Side-chain preferences of a nanobody modelled against an arsenate reductase family protein

The target was a protein of the arsenate reductase family. The site addressed by the nanobody was a largely helical surface of mixed charged and hydrophobic residues, bordered by a proline-containing loop.

Target sequence: MYDFYEYPKCSTCRKAKATLDNLDIDYKAIDIKLNPPTAEQFEKWFEEVPVKKFFNTSGLVYREMGLKDKLADLNEHEAAELLASNGMLVKRPLMVKDNKIVLIGFKEEAYQALAQ

Starting nanobody: QVQLVETGGGLVQAGGSLRLSCAASGRTFRNYKIAWFRQAPGTEREFVALIWSVGIAEYADSVKGRFVISRDNDKNMAYLQMNSLKSEDTAIYYCGAVKKVPQNFDLKESNVDYWGQGTQVTVSS

Folding the sequences together gives this model.
């Protein structure tokens, strides 16, 4: 069973959710604004996925914080804390299984591959 | 250990401004977020503002738009510029060093690892 982190108002997340439903894939939907991943979870995921991949760089919160000019100066610990402190900073949707990152963002081909 | 000393408090008329300073000892200043809290008599210390090591600022709703937090990592200093002061801003202001920010930014007094001694701000009408 997957943990599916979403922002319910996001059209991309709705597409991903519909794709999971069509594939009959079992998942638990988690509202990323209300229940972002923990800093500990992000730190574990950073071992396999670059830190920048987790940031919602097109988002309003990211732009308002001026993160484009500051992201390179964040160490991984601080980046994890920042992401956990404000779920609107987090790239969504996220697919997680057994506390491992499976997918970041939505690509239909990648979601279709989960059914195999 | 981090030691923190606040300065810049005083008496000011409503609508006025003050700038508080927080001087930190030790080379570990860059490793901490710096927060300001305040405490009026008979109340708990309440969150005012926090600044991340890279200069990203967070504010309580009650001070947003009026207060500006900043830091100078080379000088081991943090600052709180308080503008458009109101009588309800009267309090002892404390700076604090924060090692870990909690999930969903629910920052409480218990999350602060080291405290300064406090500086009094009094706003008269």
């Amino acid at each position: 069973m997957y943990d599916f982190y979403e922002y319910p108002k996001c059209s991309t997340c709705r597409k991903a959710k519909a794709t999971l439903d069509n594939l009959d894939i079992d998942y638990k939907a988690i509202d990323i604004k209300l229940n972002p991943p923990t800093a500990e979870q992000f730190e574990k995921w950073f071992e396999e996925v670059p830190v920048k991949k987790f940031f919602n760089t097109s988002g309003l919160v990211y732009r308002e914080m001026g993160l484009k000019d500051k992201l390179a100066d964040l160490n991984e610990h601080e980046a994890a804390e920042l992401l956990a402190s404000n779920g609107m900073l987090v790239k969504r949707p996220l697919m997680v299984k057994d506390n491992k990152i499976v997918l970041i963002g939505f690509k239909e081909e990648a979601y279709q591959a989960l059914a195999q | 250990q981090v030691q923190l000393v606040e300065t810049g408090g005083g008496l000011v008329q409503a609508g006025g401004s003050l700038r508080l300073s927080c001087a930190a000892s030790g080379r570990t200043f860059r490793n901490y977020k710096i927060a300001w809290f305040r405490q009026a008599p008979g109340t708990e210390r309440e969150f005012v503002a926090l600044i991340w090591s890279v200069g990203i600022a967070e504010y309580a709703d009650s001070v947003k738009g009026r207060f500006v937090i900043s830091r100078d990592n080379d000088k081991n200093m943090a600052y709180l510029q308080m503008n458009s002061l109101k009588s309800e801003d009267t309090a002892i202001y404390y700076c604090g060093a924060v090692k870990k920010v909690p999930q969903n930014f629910d920052l409480k007094e218990s999350n602060v690892d080291y405290w300064g001694q406090g500086t009094q701000v009094t706003v008269s009408s």

Residues are numbered sequentially along each chain, without an antibody scheme. All structures and changes in binding were computed predictions, and none was measured.

At the start, Lys33 in the nanobody's CDR1 formed a salt bridge with target Glu81. In CDR2, Trp52 rested on target Glu81 and Leu82, Ser53 hydrogen bonded to Glu78, Val54 lay against Asp73 and Leu74, and Ile56 against Met65, Leu67 and Lys70. CDR3 reached from target Glu81 and Ser85 to the loop around Pro36. Each round edited the best design so far, the incumbent.

In round 1, S53G/I56P came out far behind in the prediction. The variant could not be placed reliably on the target. Glycine removed the hydroxyl that had bonded to target Glu78, and proline replaced the branched side chain beside Met65, Leu67 and Lys70. Either could also have reshaped CDR2.

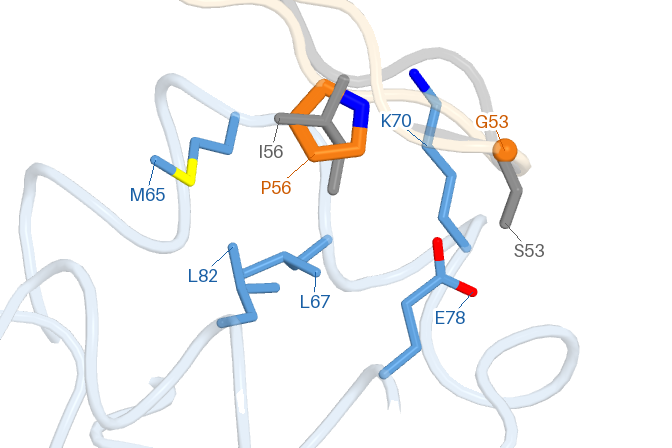
S53G/I56P laid onto the earlier pose near target Met65, Leu67, Lys70 and Glu78, with old side chains gray, new ones orange and target residues blue. Each close-up shows one of several predicted models, with close polar atoms joined by dashes; only those that persist from model to model count as bonds in the text.

Predicted binding was much weaker with W52N/G55W in round 2, which yielded no dependable complex. Asparagine probably could not cover target Glu81 and Leu82 as the indole had, while tryptophan added bulk where glycine had only grazed target Lys70.

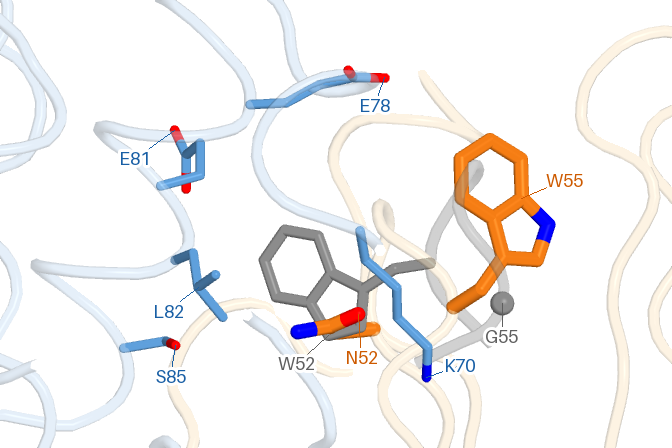
W52N/G55W with target Lys70, Glu78, Glu81 and Leu82.

Round 3, I56E/K99G/N104G, was expected to reduce affinity greatly, and its binding geometry was uncertain. It put a charge at a position facing the target's hydrophobic Met65 and Leu67, removed a lysine loosely contacting His77 and Glu81, and deleted the amide bonded to the Leu34 backbone. These effects could not be separated.

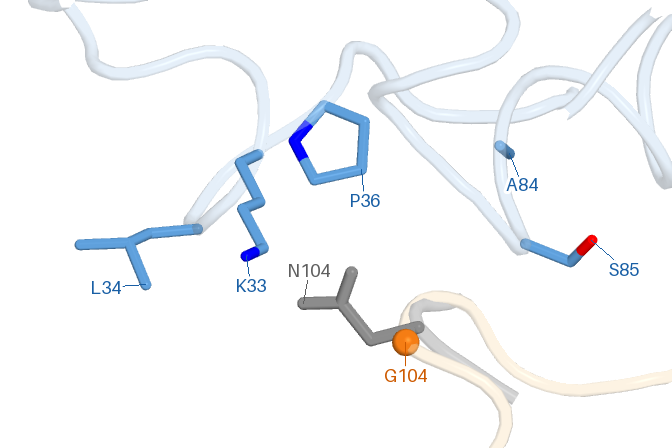
N104G laid onto the earlier pose beside target Leu34, Pro36 and Ala84.

In round 4, K99S/K100N came out far ahead in the prediction and became the incumbent. Both lysines had been marginal to the interface. Ser99 remained so, but Asn100 hydrogen bonded to target His77, and the binder's Val54 gained a backbone hydrogen bond to target Lys70. Short, neutral polar groups may have fitted this edge better, although neither edit was tested alone.

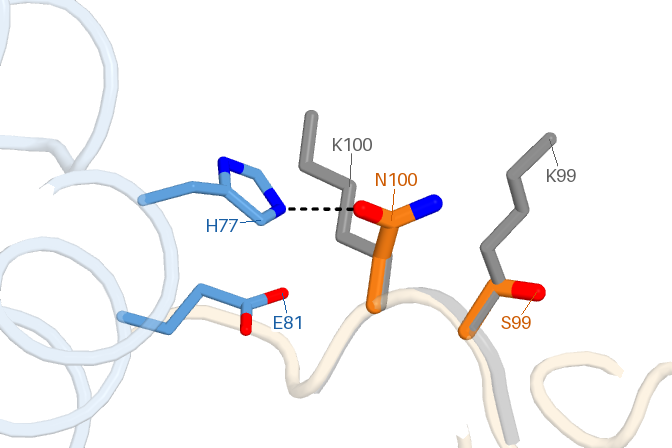
K99S/K100N with target His77 and Glu81.

Predicted affinity decreased sharply with V101R/F105L in round 5. Arg101 kept valine's backbone hydrogen bond to target Glu81 and leaned on Ser85, whereas Leu105 lost both the packing and the backbone hydrogen bond that phenylalanine had made with that serine. The long arginine may have displaced residue 105.

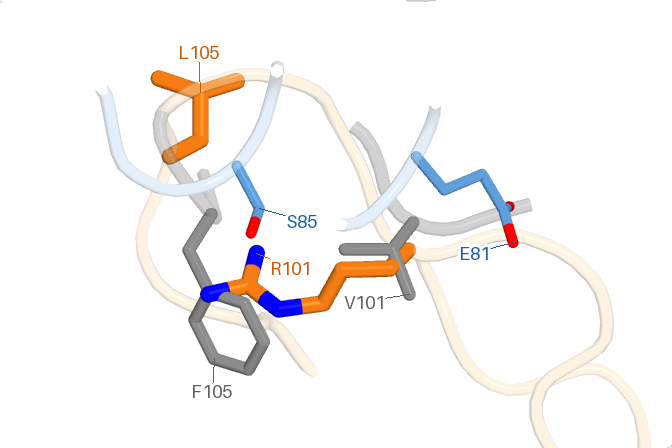
V101R/F105L with target Glu81 and Ser85.

The round 6 variant, G55I/S99Y/N104F, was predicted to bind far worse. Ile55 and Tyr99 made backbone hydrogen bonds to target Lys70 and His77, respectively. Phe104, however, merely lay against target Leu34 and Pro36, without asparagine's hydrogen bonds to Leu34 and Ala84, and the binder's Phe105 lost its bond to target Ser85. The disturbance in CDR3 plausibly outweighed the gains.

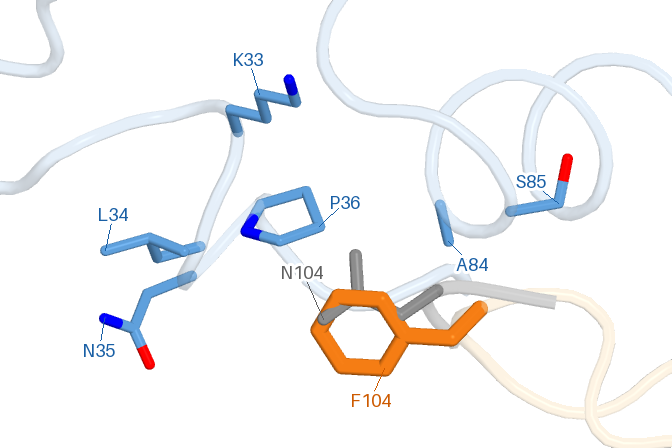
N104F with target Leu34, Pro36, Ala84 and Ser85.

S53D/F105A, in round 7, gave much weaker predicted binding and no trustworthy placement. Aspartate could have repelled target Glu78, formerly the serine's hydrogen bond partner, and alanine offered little to replace the ring against target Ser85.

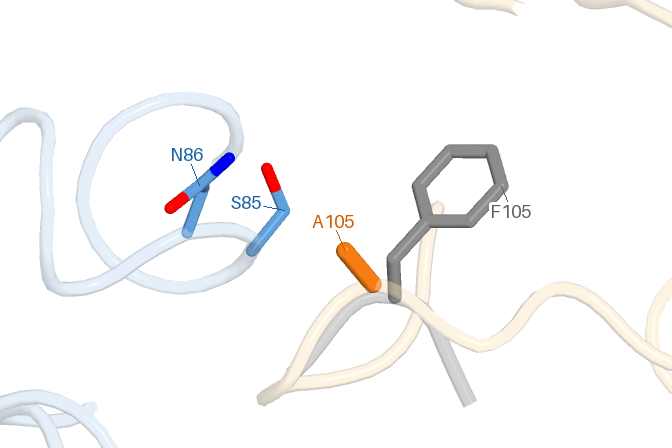
F105A with target Ser85 and Asn86.

Round 8 introduced G55L/I56V/E58G, which came out far behind in the prediction. No reliable complex emerged to show why. The edits added bulk near target Lys70, shortened the side chain against Met65 and Leu67, and removed a glutamate that had brushed Met65 and Leu82. Losing one glycine and adding another might also have altered the CDR2 turn.

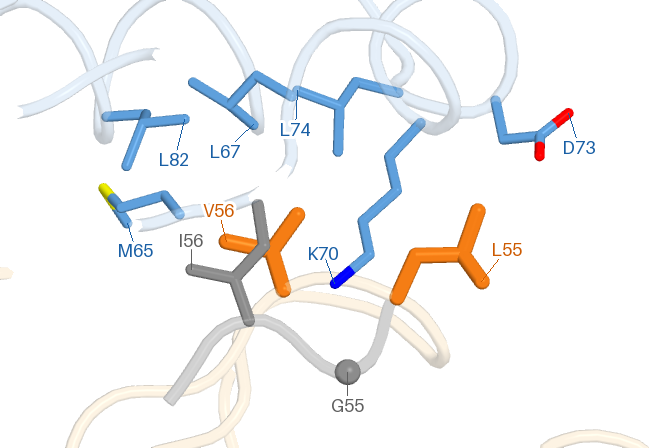
G55L/I56V with target Met65, Leu67, Lys70 and Leu74.

In round 9, I56A/N100H/F105Y was expected to reduce affinity. Ala56 still met target Met65 and Leu67 but no longer packed against Lys70, and His100 lacked asparagine's hydrogen bond to target His77. Tyr105 preserved phenylalanine's interactions with target Ser85, so the other edits seemed the likelier causes.

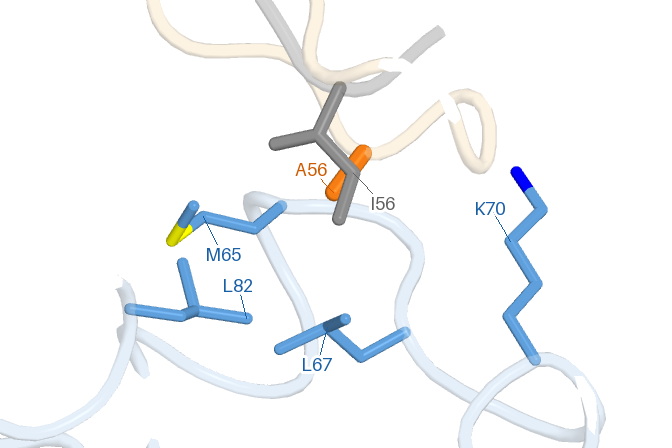
I56A with target Met65, Leu67, Lys70 and Leu82.

With S53K/G55T/N104Q in round 10, predicted affinity decreased steeply and the binding mode was unresolved. Lysine replaced the serine bonded to target Glu78, threonine replaced the glycine near Lys70, and glutamine extended the amide that had reached the Leu34 backbone. A complementary charge and a conserved amide were apparently insufficient when all three residues grew.

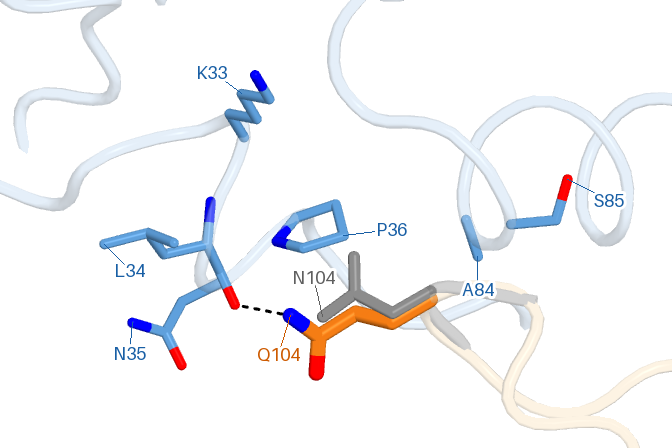
N104Q with target Leu34, Pro36 and Ala84.

Predicted binding was stronger with E58Q/F105L in round 11, and both edits were carried forward. Where glutamate had made only glancing contact, Gln58 packed against target Met65 and hydrogen bonded to Ser85. Leu105 kept the backbone bond to that serine but lost the ring's packing, and the binder's Ile56 reached target Leu82. The new contacts suggested that the neutral amide drove the gain. Leucine's acceptance here also pointed to Arg101, alone or in combination, as the problem in round 5.

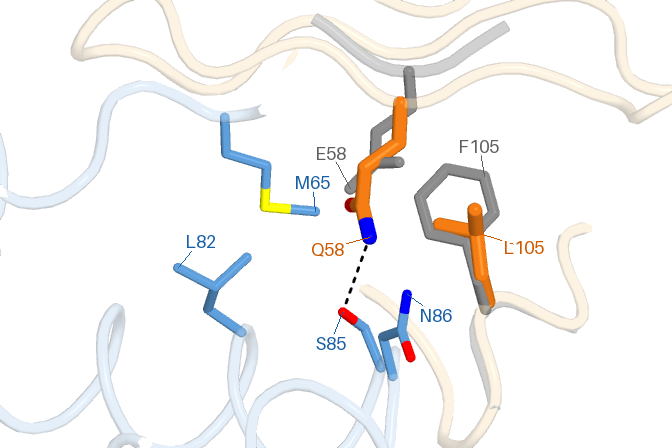
E58Q/F105L with target Met65, Leu82 and Ser85.

Round 12, N100V/V101T, came out behind in the prediction. Asn100 had only skimmed target His77 and Glu81 in this incumbent, and Val100 was similarly peripheral. Thr101 lost the backbone hydrogen bond to target Glu81, perhaps the more costly change, while the binder's Ser53 lost its hydrogen bond to target Glu78.

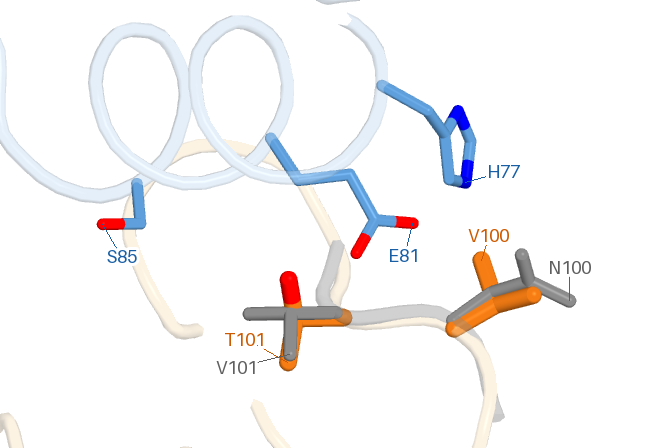
N100V/V101T with target His77 and Glu81.

In round 13, W52Y/L107M/N111T was expected to enhance affinity and became the incumbent. Tyr52 retained tryptophan's packing against target Glu78 and Leu82 but not Glu81, against which the binder's Val101 now settled. The gain came despite the loss of Ser53's hydrogen bond to target Glu78. Binder positions 107 and 111 had no persistent target contact before or after, so a better fit of the smaller ring was plausible, though indirect effects could not be excluded.

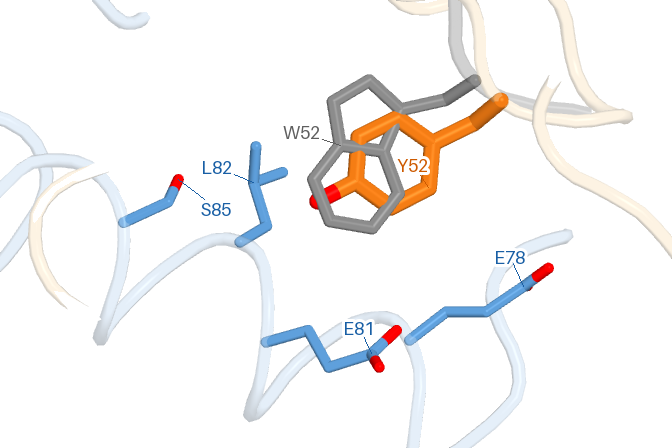
W52Y with target Glu78, Glu81 and Leu82.

Y52N/V54I was predicted to bind much worse in round 14, with no well-defined complex. Asparagine removed the ring covering target Glu78 and Leu82, and isoleucine enlarged the side chain against Asp73 and Leu74. Together with round 2, this suggested a need for an aromatic residue at binder position 52, although asparagine was never tested alone.

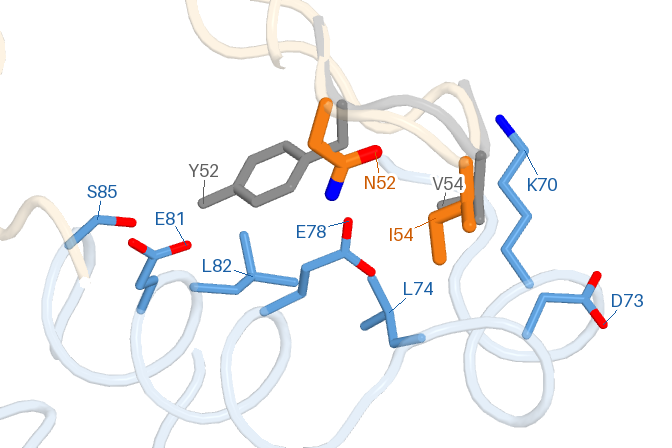
Y52N/V54I laid onto the earlier pose near target Asp73, Leu74, Glu78 and Leu82.

Predicted affinity decreased greatly in round 15 with A57L/S99V/L105Q, whose position on the target was uncertain. Larger hydrophobic groups replaced small residues lightly touching target Met65 and Glu81, and a polar amide replaced the leucine that by then rested on Ser85. The contacts did not single out a cause.

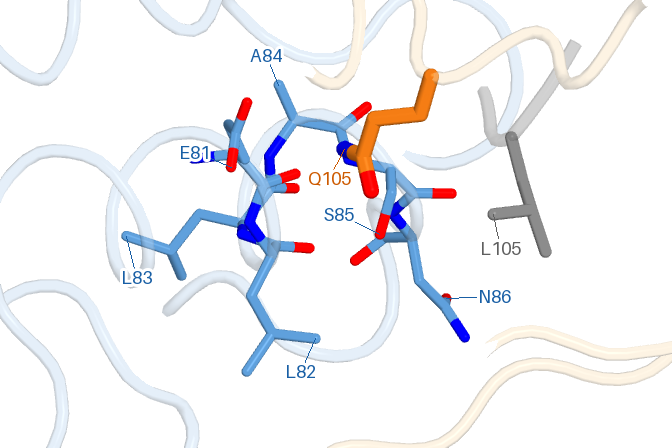
L105Q laid onto the earlier pose near target Ala84, Ser85 and Asn86.

In round 16, I56V/N100R left predicted binding essentially unchanged, and the incumbent was retained. Val56 kept target Leu67, Lys70 and Leu82 as partners, exchanging Leu74 for Met65. Arg100 lacked the hydrogen bond that asparagine had regained with target His77. Unless the edits offset each other, that bond was dispensable, and valine was unlikely to explain round 8 by itself.

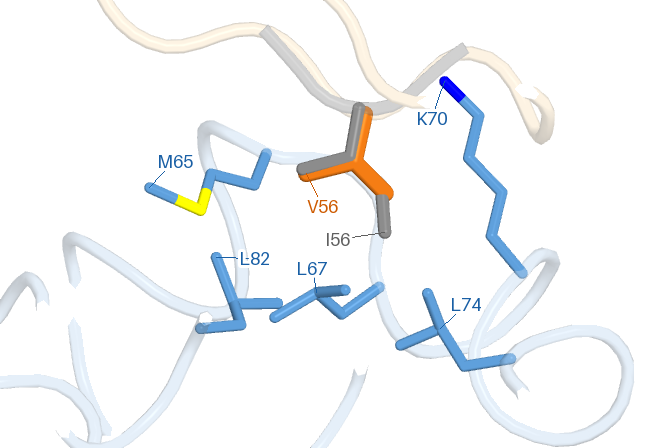
I56V with target Met65, Leu67, Lys70, Leu74 and Leu82.

The best design was that of round 13. It carried W52Y/E58Q/K99S/K100N/F105L/L107M/N111T, had a confidently modelled interface, and was predicted to bind far better than the starting nanobody.

Final sequence: QVQLVETGGGLVQAGGSLRLSCAASGRTFRNYKIAWFRQAPGTEREFVALIYSVGIAQYADSVKGRFVISRDNDKNMAYLQMNSLKSEDTAIYYCGAVSNVPQNLDMKESTVDYWGQGTQVTVSS

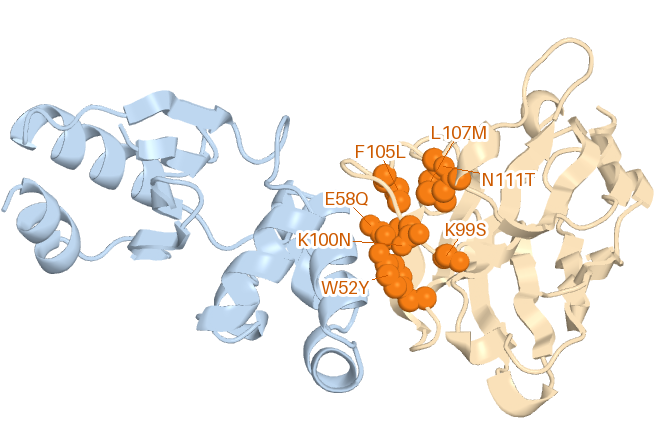
The whole final complex, with the target pale blue, the binder pale orange and side chains differing from the start as orange spheres.

Overall, the predictions favored a CDR2 that covered the target's helical surface, with an aromatic residue at 52, tyrosine in the best design, against target Glu78 and Leu82. They favored valine at 54 beside target Leu74, isoleucine or valine at 56 against target Leu67 and Lys70, and neutral glutamine at 58 between target Met65 and Ser85. Target Glu81 was held by a salt bridge from binder Lys33 and a backbone hydrogen bond from Val101, while binder Gln103 and Asn104 offered amides to the backbone of the target's proline-containing loop. Serine at 99, a polar residue at 100 and leucine or phenylalanine at 105 completed the preferred CDR3.

The predictions disfavored variants that replaced the binder's Ser53, Gly55, Val101 or Asn104, removed the ring at 52, put proline, glutamate or alanine at 56, or put alanine or glutamine at 105. Because every round combined edits, these preferences remained inferences, best supported where different replacements repeatedly came out behind, as at Ser53, Gly55 and Asn104.